Q: The target, a HIT domain-containing protein, has this sequence: MPNNFTITLFSQMEHKALSPCERAPQETGFYLQPLRFDYLYNPIGMNMAEETLFERILSGEIPSHTIGSGEGWFAFLDIFPRREGHTLVIPTTPVQRMTELSEVERSNLMNGVVSVQALLSKYFDTRDFTIIVHDGPLAGQEIPHVHVHVLPRTNGDSGSTLAAMWPHSPIGEPDHDALGLLASTITKVV
The starting nanobody is: QVQLVESGGGLVQAGGSLRLSCAVSGRTDDIFSVGWFRQAPGKEREFVATIVVIVDKPLYADSVKGRFTISRDTAKNMVFLQMNSLKIEDTALYYCAVLANLNLAMVRDPEDYDYWGQGTQVTVSS

This is the structural model for those sequences.
Amino acid sequence: MPNNFTITLFSQMEHKALSPCERAPQETGFYLQPLRFDYLYNPIGMNMAEETLFERILSGEIPSHTIGSGEGWFAFLDIFPRREGHTLVIPTTPVQRMTELSEVERSNLMNGVVSVQALLSKYFDTRDFTIIVHDGPLAGQEIPHVHVHVLPRTNGDSGSTLAAMWPHSPIGEPDHDALGLLASTITKVV
Amino acid sequence: QVQLVESGGGLVQAGGSLRLSCAVSGRTDDIFSVGWFRQAPGKEREFVATIVVIVDKPLYADSVKGRFTISRDTAKNMVFLQMNSLKIEDTALYYCAVLANLNLAMVRDPEDYDYWGQGTQVTVSS
């Protein structure tokens, strides 16, 4: 288990242990989400002795709304999406910074990004994406594991300002029903 | 489709060892994990061990940690469960299972596994 900062964060989100401790499809574990837990990232962002949330997702110990996986990469929907379809693409190597990845690992990660773009392009009927890496805690990295944000852009979605590139997440609890439907629809290819 | 065939079950005395094998065939490129579950008479199917393919990481139930080891032979599409220091309470029908649809799935939960073998009986006698 994480240190007491993580326990404090779990207590805040453990209002009802909101389905997190209940078995899937009980969905109890899904209320332990990183964007509502910025206190967790501040105190333990440099604690390399503990598994990160993303390592637990990679091992299947924490479920995800999975979009795809391949050699060296894994992709899933952000549960506090900045835009509909907001996808995280992560390397399977659990390192905090882009510079800690080998050339091959960086290439594999980018192959994952392109694969995700292809899936999102079909569903959202767009070729335009905002792609962002917050590389390190001062840059806004909340989980110390490299992750690439892929946000599909569509007509009428508020233009090309910096605020439009990284809009506010929805307020409140994650909508796991909507996220699950979206993930299943995006990944079902005939 | 994925097909699973378990083998290696049998009768063994407490303290003994047994090695279960699972041959995995069919469409294997989308497998996330291959796991072992067991069901004793009158009980629910319970998690024993799984190996998560993308990170080559084994996970174990607390009751078997240190005694059981899961491993893969990727070239032969085989998954093994080495069971040491067997106890009478390990007596069960052991199932191999594959998790392929990872959306909202948890590798420790039998209800999230998509494909199942027929099972192989392990009986531990005193």
Where do they meet?

A: Mainly along the target's S59 to T66, the end of a helix and the following loop, with E51, F74, T92 and G180 also involved. All three of the nanobody's CDR loops take part. Numbering runs sequentially along each chain, not by an antibody scheme. Every structure and binding effect here is computed, not measured.

Q: Take the starting design as the template, meaning the best so far. Does the V52L candidate gain or lose affinity?

A: It is predicted to lose a great deal. The binder's V52, in CDR2, rests against target S59, while the leucine version has no reliable pose. The longer side chain may not fit.

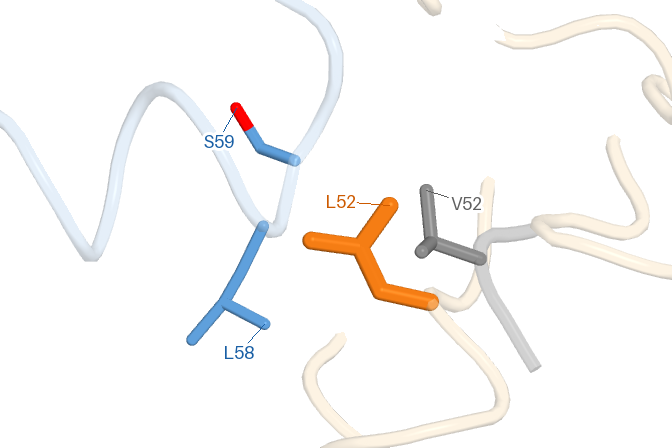
V52L near target L58 and S59, with the old side chain gray, the new one orange and target residues blue. Only one of the repeated predictions is pictured each time, with dashes for its possible hydrogen bonds; the discussion ignores those that don't recur across predictions.

Q: True or false: the L59I candidate binds less tightly than the template.

A: False; it is predicted to bind more tightly. The binder's L59, in CDR2, lies against target E61, and isoleucine also reaches the target's S59. Branching nearer the backbone seems to suit this surface. L59I enters the template.

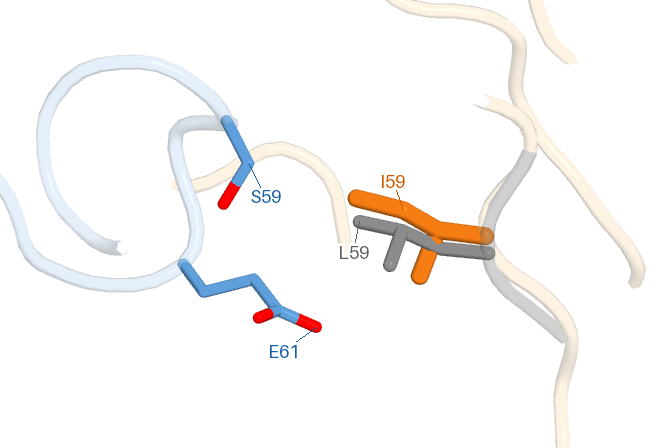
L59I with target S59 and E61.

Q: Where does F32V land relative to the template?

A: Far below it, by prediction. The binder's F32, in CDR1, covers target S59 and G60, and valine yields no dependable complex. A broad ring can lie over exposed backbone that valine is probably too small to cover.

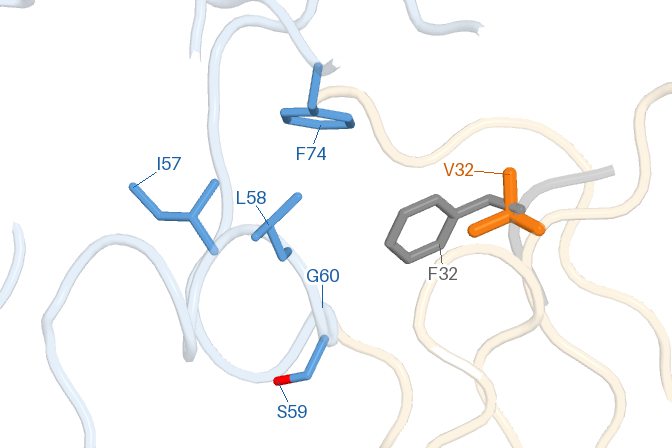
F32V among target I57 to G60 and F74.

Q: What would you expect K57Y to do to binding strength?

A: Probably weaken it severely. The binder's K57, in CDR2, forms a salt bridge with target E51. The tyrosine candidate cannot be placed with confidence, plausibly because a neutral ring cannot replace that charge pairing.

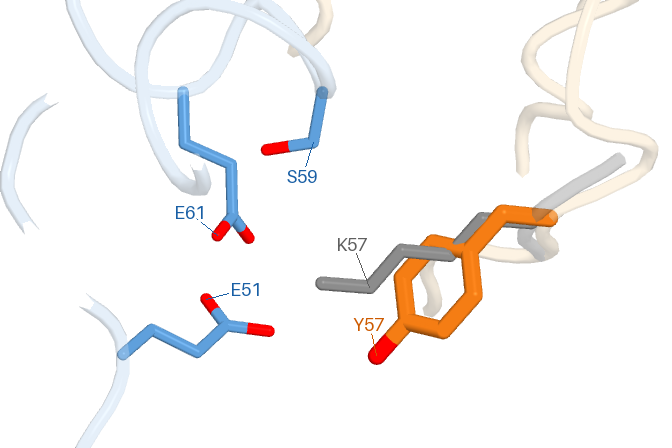
K57Y laid onto the earlier design's pose, with target E51, S59 and E61.

Q: Briefly: I54W and binding?

A: A large predicted impairment. In the template, CDR2's I54 sits against target F74, on a strand. Tryptophan leaves the pose uncertain and may simply be too bulky.

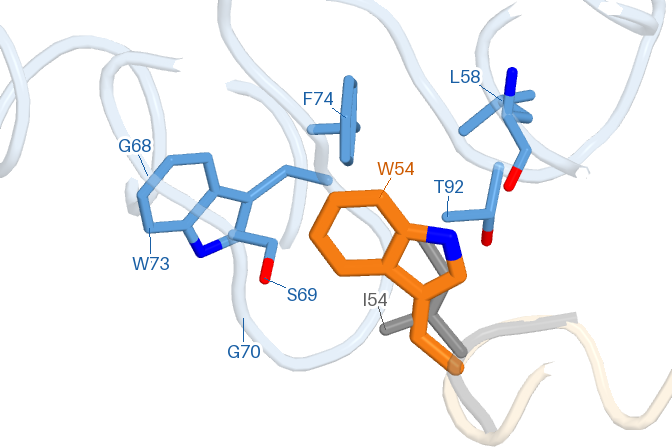
I54W laid onto the earlier design's pose, near target L58, W73, F74 and T92.

Q: Does V52Q gain or lose affinity against the template?

A: It loses heavily in the prediction, with no trustworthy pose to replace valine's contact with target S59. Greasy leucine and polar glutamine are both longer than valine, which suggests limited room.

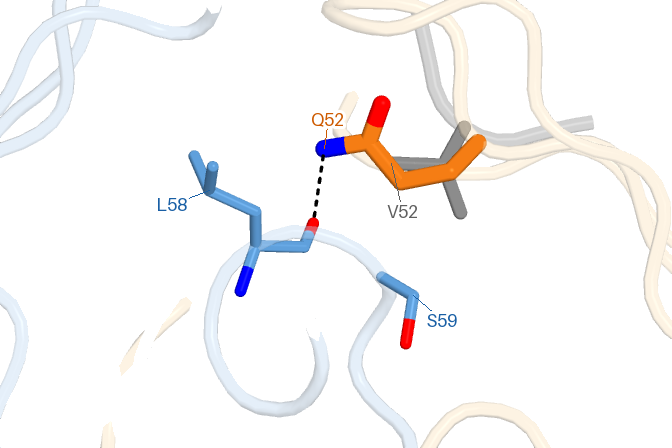
V52Q beside target L58 and S59.

Q: True or false: I54V binds less tightly than the template.

A: True, far less tightly as modelled, and its placement is unresolved. Valine is just one carbon smaller than isoleucine, but that may leave it short of target F74.

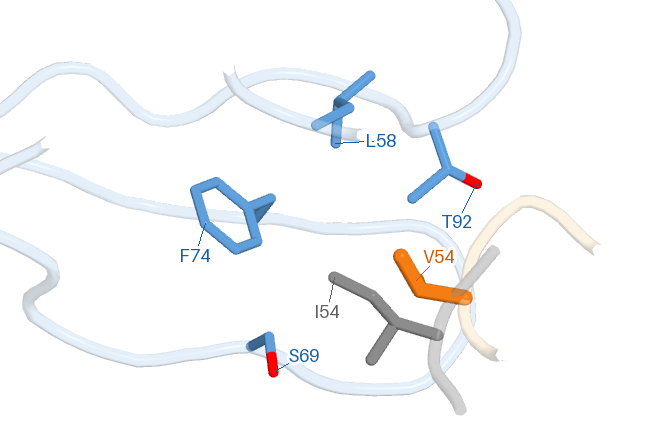
I54V with target L58, S69, F74 and T92.

Q: Where does L104I land relative to the template?

A: Far below, as computed. The binder's L104, in CDR3, makes a backbone-to-backbone hydrogen bond with target S64 and leans on H65. Isoleucine gives no credible pose; its branch next to the backbone might disturb that pairing.

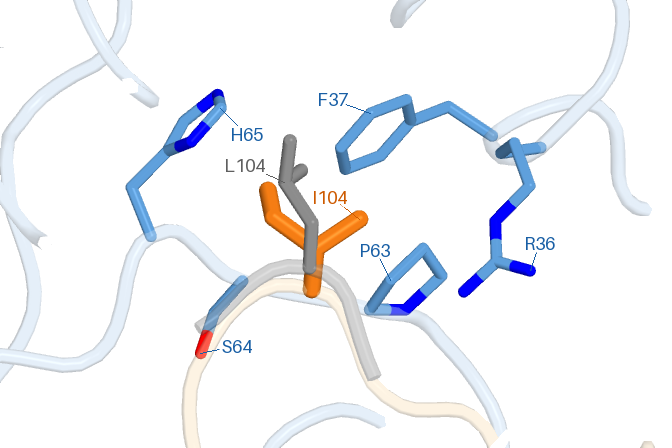
L104I near target R36, F37 and P63 to H65.

Q: What should I54L do to binding strength?

A: Probably strengthen it. Leucine keeps isoleucine's contact with target F74 and adds T92, while the binder's K57 gains a salt bridge to target E61. The two side chains are isomers, so shape is the likely reason: leucine branches farther out. I54L joins L59I in the template.

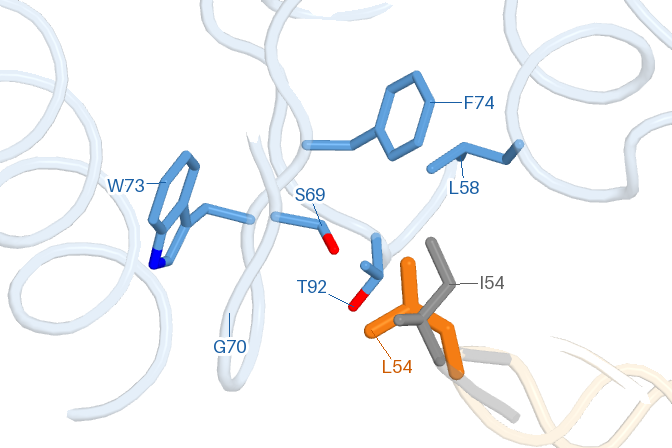
I54L among target L58, W73, F74 and T92.

Q: Briefly: L54P and binding?

A: It is expected to impair it badly. Leucine's packing on target F74 and T92 gives way to an uncertain pose. Proline has little reach and restricts the backbone, and either could be responsible.

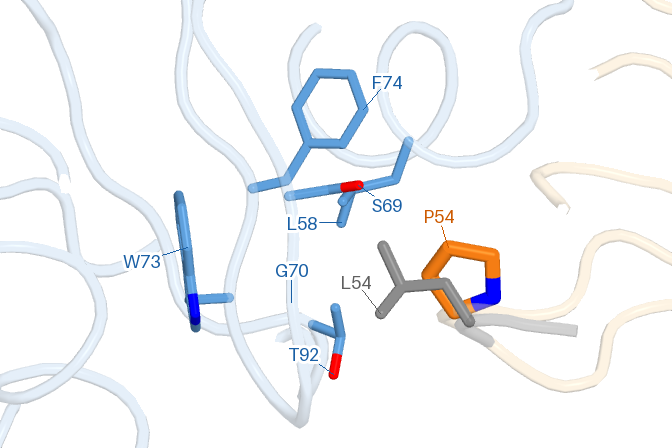
L54P with target L58, W73, F74 and T92.

Q: Does L104G gain or lose affinity against the template?

A: It gains predicted affinity. Glycine gives up the contact with target H65 but keeps the backbone hydrogen bond to S64. Next door, the binder's N103 recovers a hydrogen bond to the backbone of target G180, seen in the starting design. Glycine's flexibility may let CDR3 settle more comfortably. L104G is carried forward.

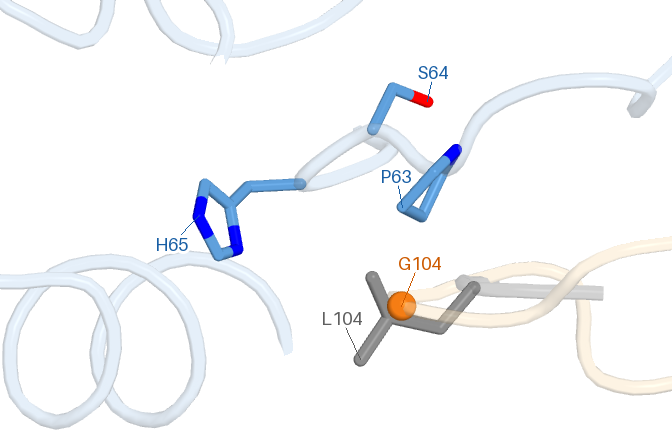
L104G beside target P63, S64 and H65.

Q: True or false: M106S binds less tightly than the template.

A: True, according to the prediction. The binder's M106, in CDR3, lies across target I62 and P63, whereas serine only grazes G60, E61 and P63. The bridge from binder K57 to target E61 also disappears. Serine seems too short to cover this nonpolar patch.

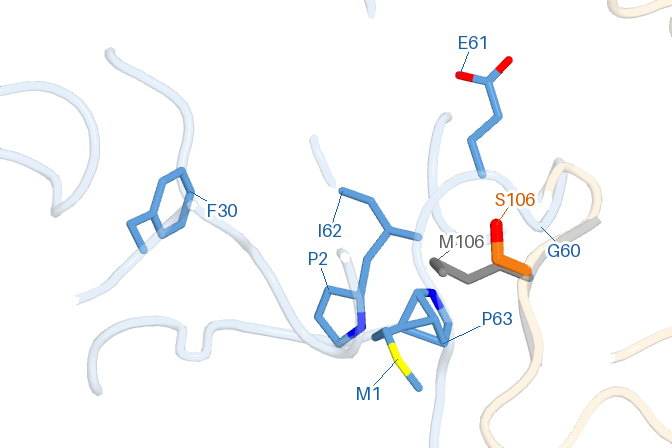
M106S near target G60 to P63.

Q: Where does V107I land relative to the template?

A: Below it in predicted affinity. At this CDR3 position, both residues touch target G60 and hydrogen-bond to it backbone to backbone. Isoleucine also presses on target E61, which loses its bridge to binder K57. The extra carbon may crowd that glutamate.

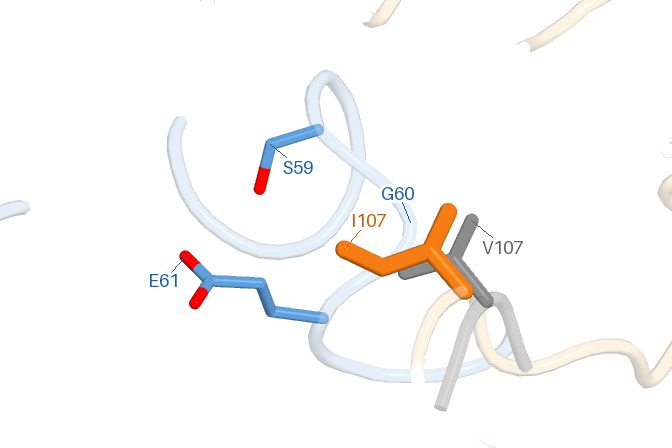
V107I with target S59, G60 and E61.

Q: What would you expect M106R to do to binding strength?

A: Probably little or nothing, and the template keeps methionine. Arginine retains the contact with target P63, presumably through its long hydrocarbon stem, but drops I62. The bridge from binder K57 to target E61 goes here too, so its loss alone may not explain the previous two results.

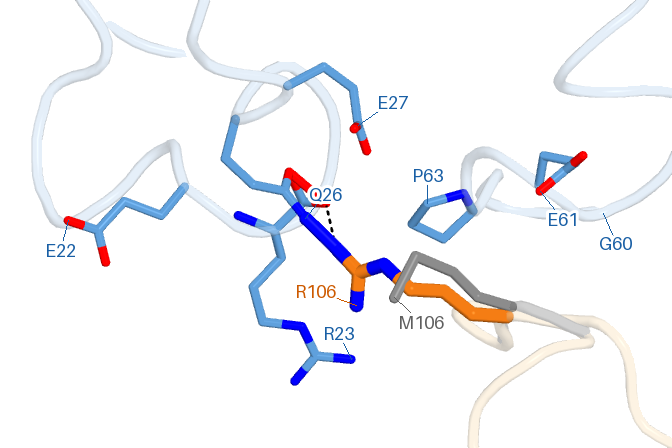
M106R with target E22, E27, E61 and P63 among the residues drawn.

Q: Briefly: G104M and binding?

A: It impairs predicted binding. Methionine keeps glycine's backbone bond to target S64 and adds packing on P63, S64 and H65, but binder N103 loses its bond to target G180. As with leucine, side-chain packing here seems to be worth less than letting the loop settle.

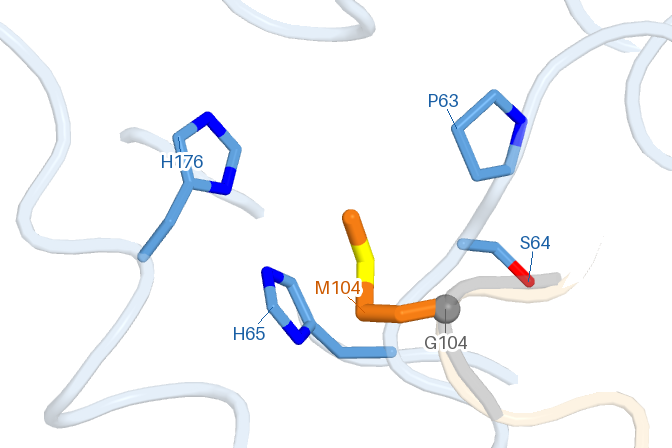
G104M near target P63, S64, H65 and H176.

Q: Does L54V gain or lose affinity against the template?

A: It suffers a large predicted loss. Where leucine sits against target F74 and T92, valine merely brushes L58, G70, W73 and T92. Binder K57 loses its bridge to target E61, and binder N103 its hydrogen bond to the backbone of target T66. Valine again looks too short, and the effect apparently spreads into CDR3.

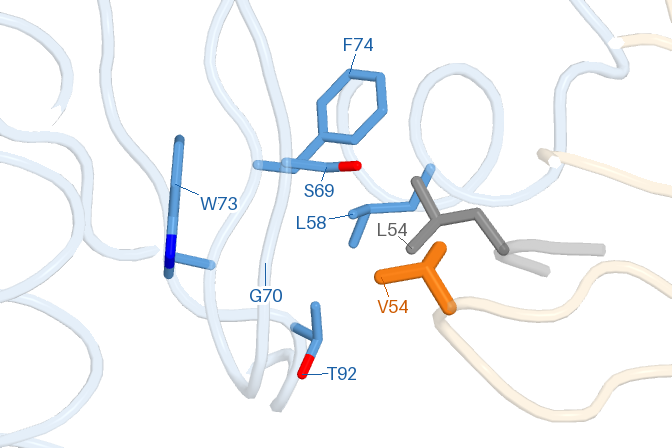
L54V among target L58, G70, W73, F74 and T92.

Q: Which design is best overall?

A: The one carrying I54L/L59I/L104G. It is predicted to bind far better than the start, with a confidently modelled interface. Its sequence is: QVQLVESGGGLVQAGGSLRLSCAVSGRTDDIFSVGWFRQAPGKEREFVATIVVLVDKPIYADSVKGRFTISRDTAKNMVFLQMNSLKIEDTALYYCAVLANLNGAMVRDPEDYDYWGQGTQVTVSS

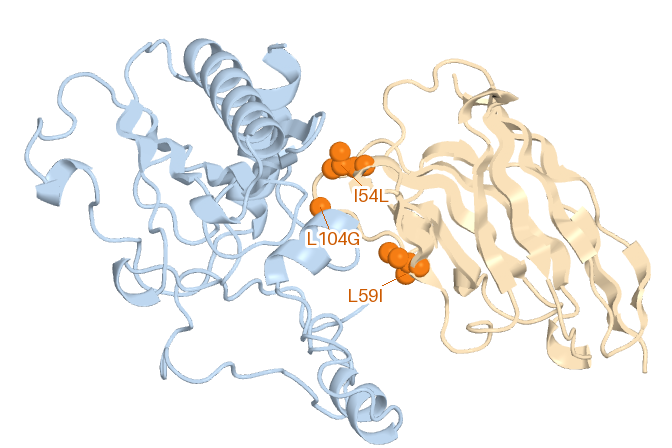
The whole final complex, target pale blue and binder pale orange, with side chains that differ from the start as orange spheres.

Q: What does this target want from a binder?

A: The predictions favor closely sized nonpolar side chains around a loop held by backbone hydrogen bonds. In the binder, that means the ring of F32 over target S59 and G60, compact V52 against S59, L54 against F74 and T92, and I59 against E61. The target's acidic E51 and E61 suit positive partners: binder K57 bridges both, and R108, which no candidate varies, pairs with E61.

In CDR3, the predictions favor glycine at 104 and valine at 107, bonded to the backbone of target S64 and G60 respectively, with N103 reaching the backbone of T66 and G180. Position 106 appears to need a long side chain over target P63, either methionine or arginine.

They argue against lengthening binder residues 52 or 107, shrinking 32 or 106, trading K57 for tyrosine, placing tryptophan, valine or proline at 54, and putting bulk at 104, especially isoleucine. Extra contacts help only sometimes, so check what each substitution does to the rest of the interface.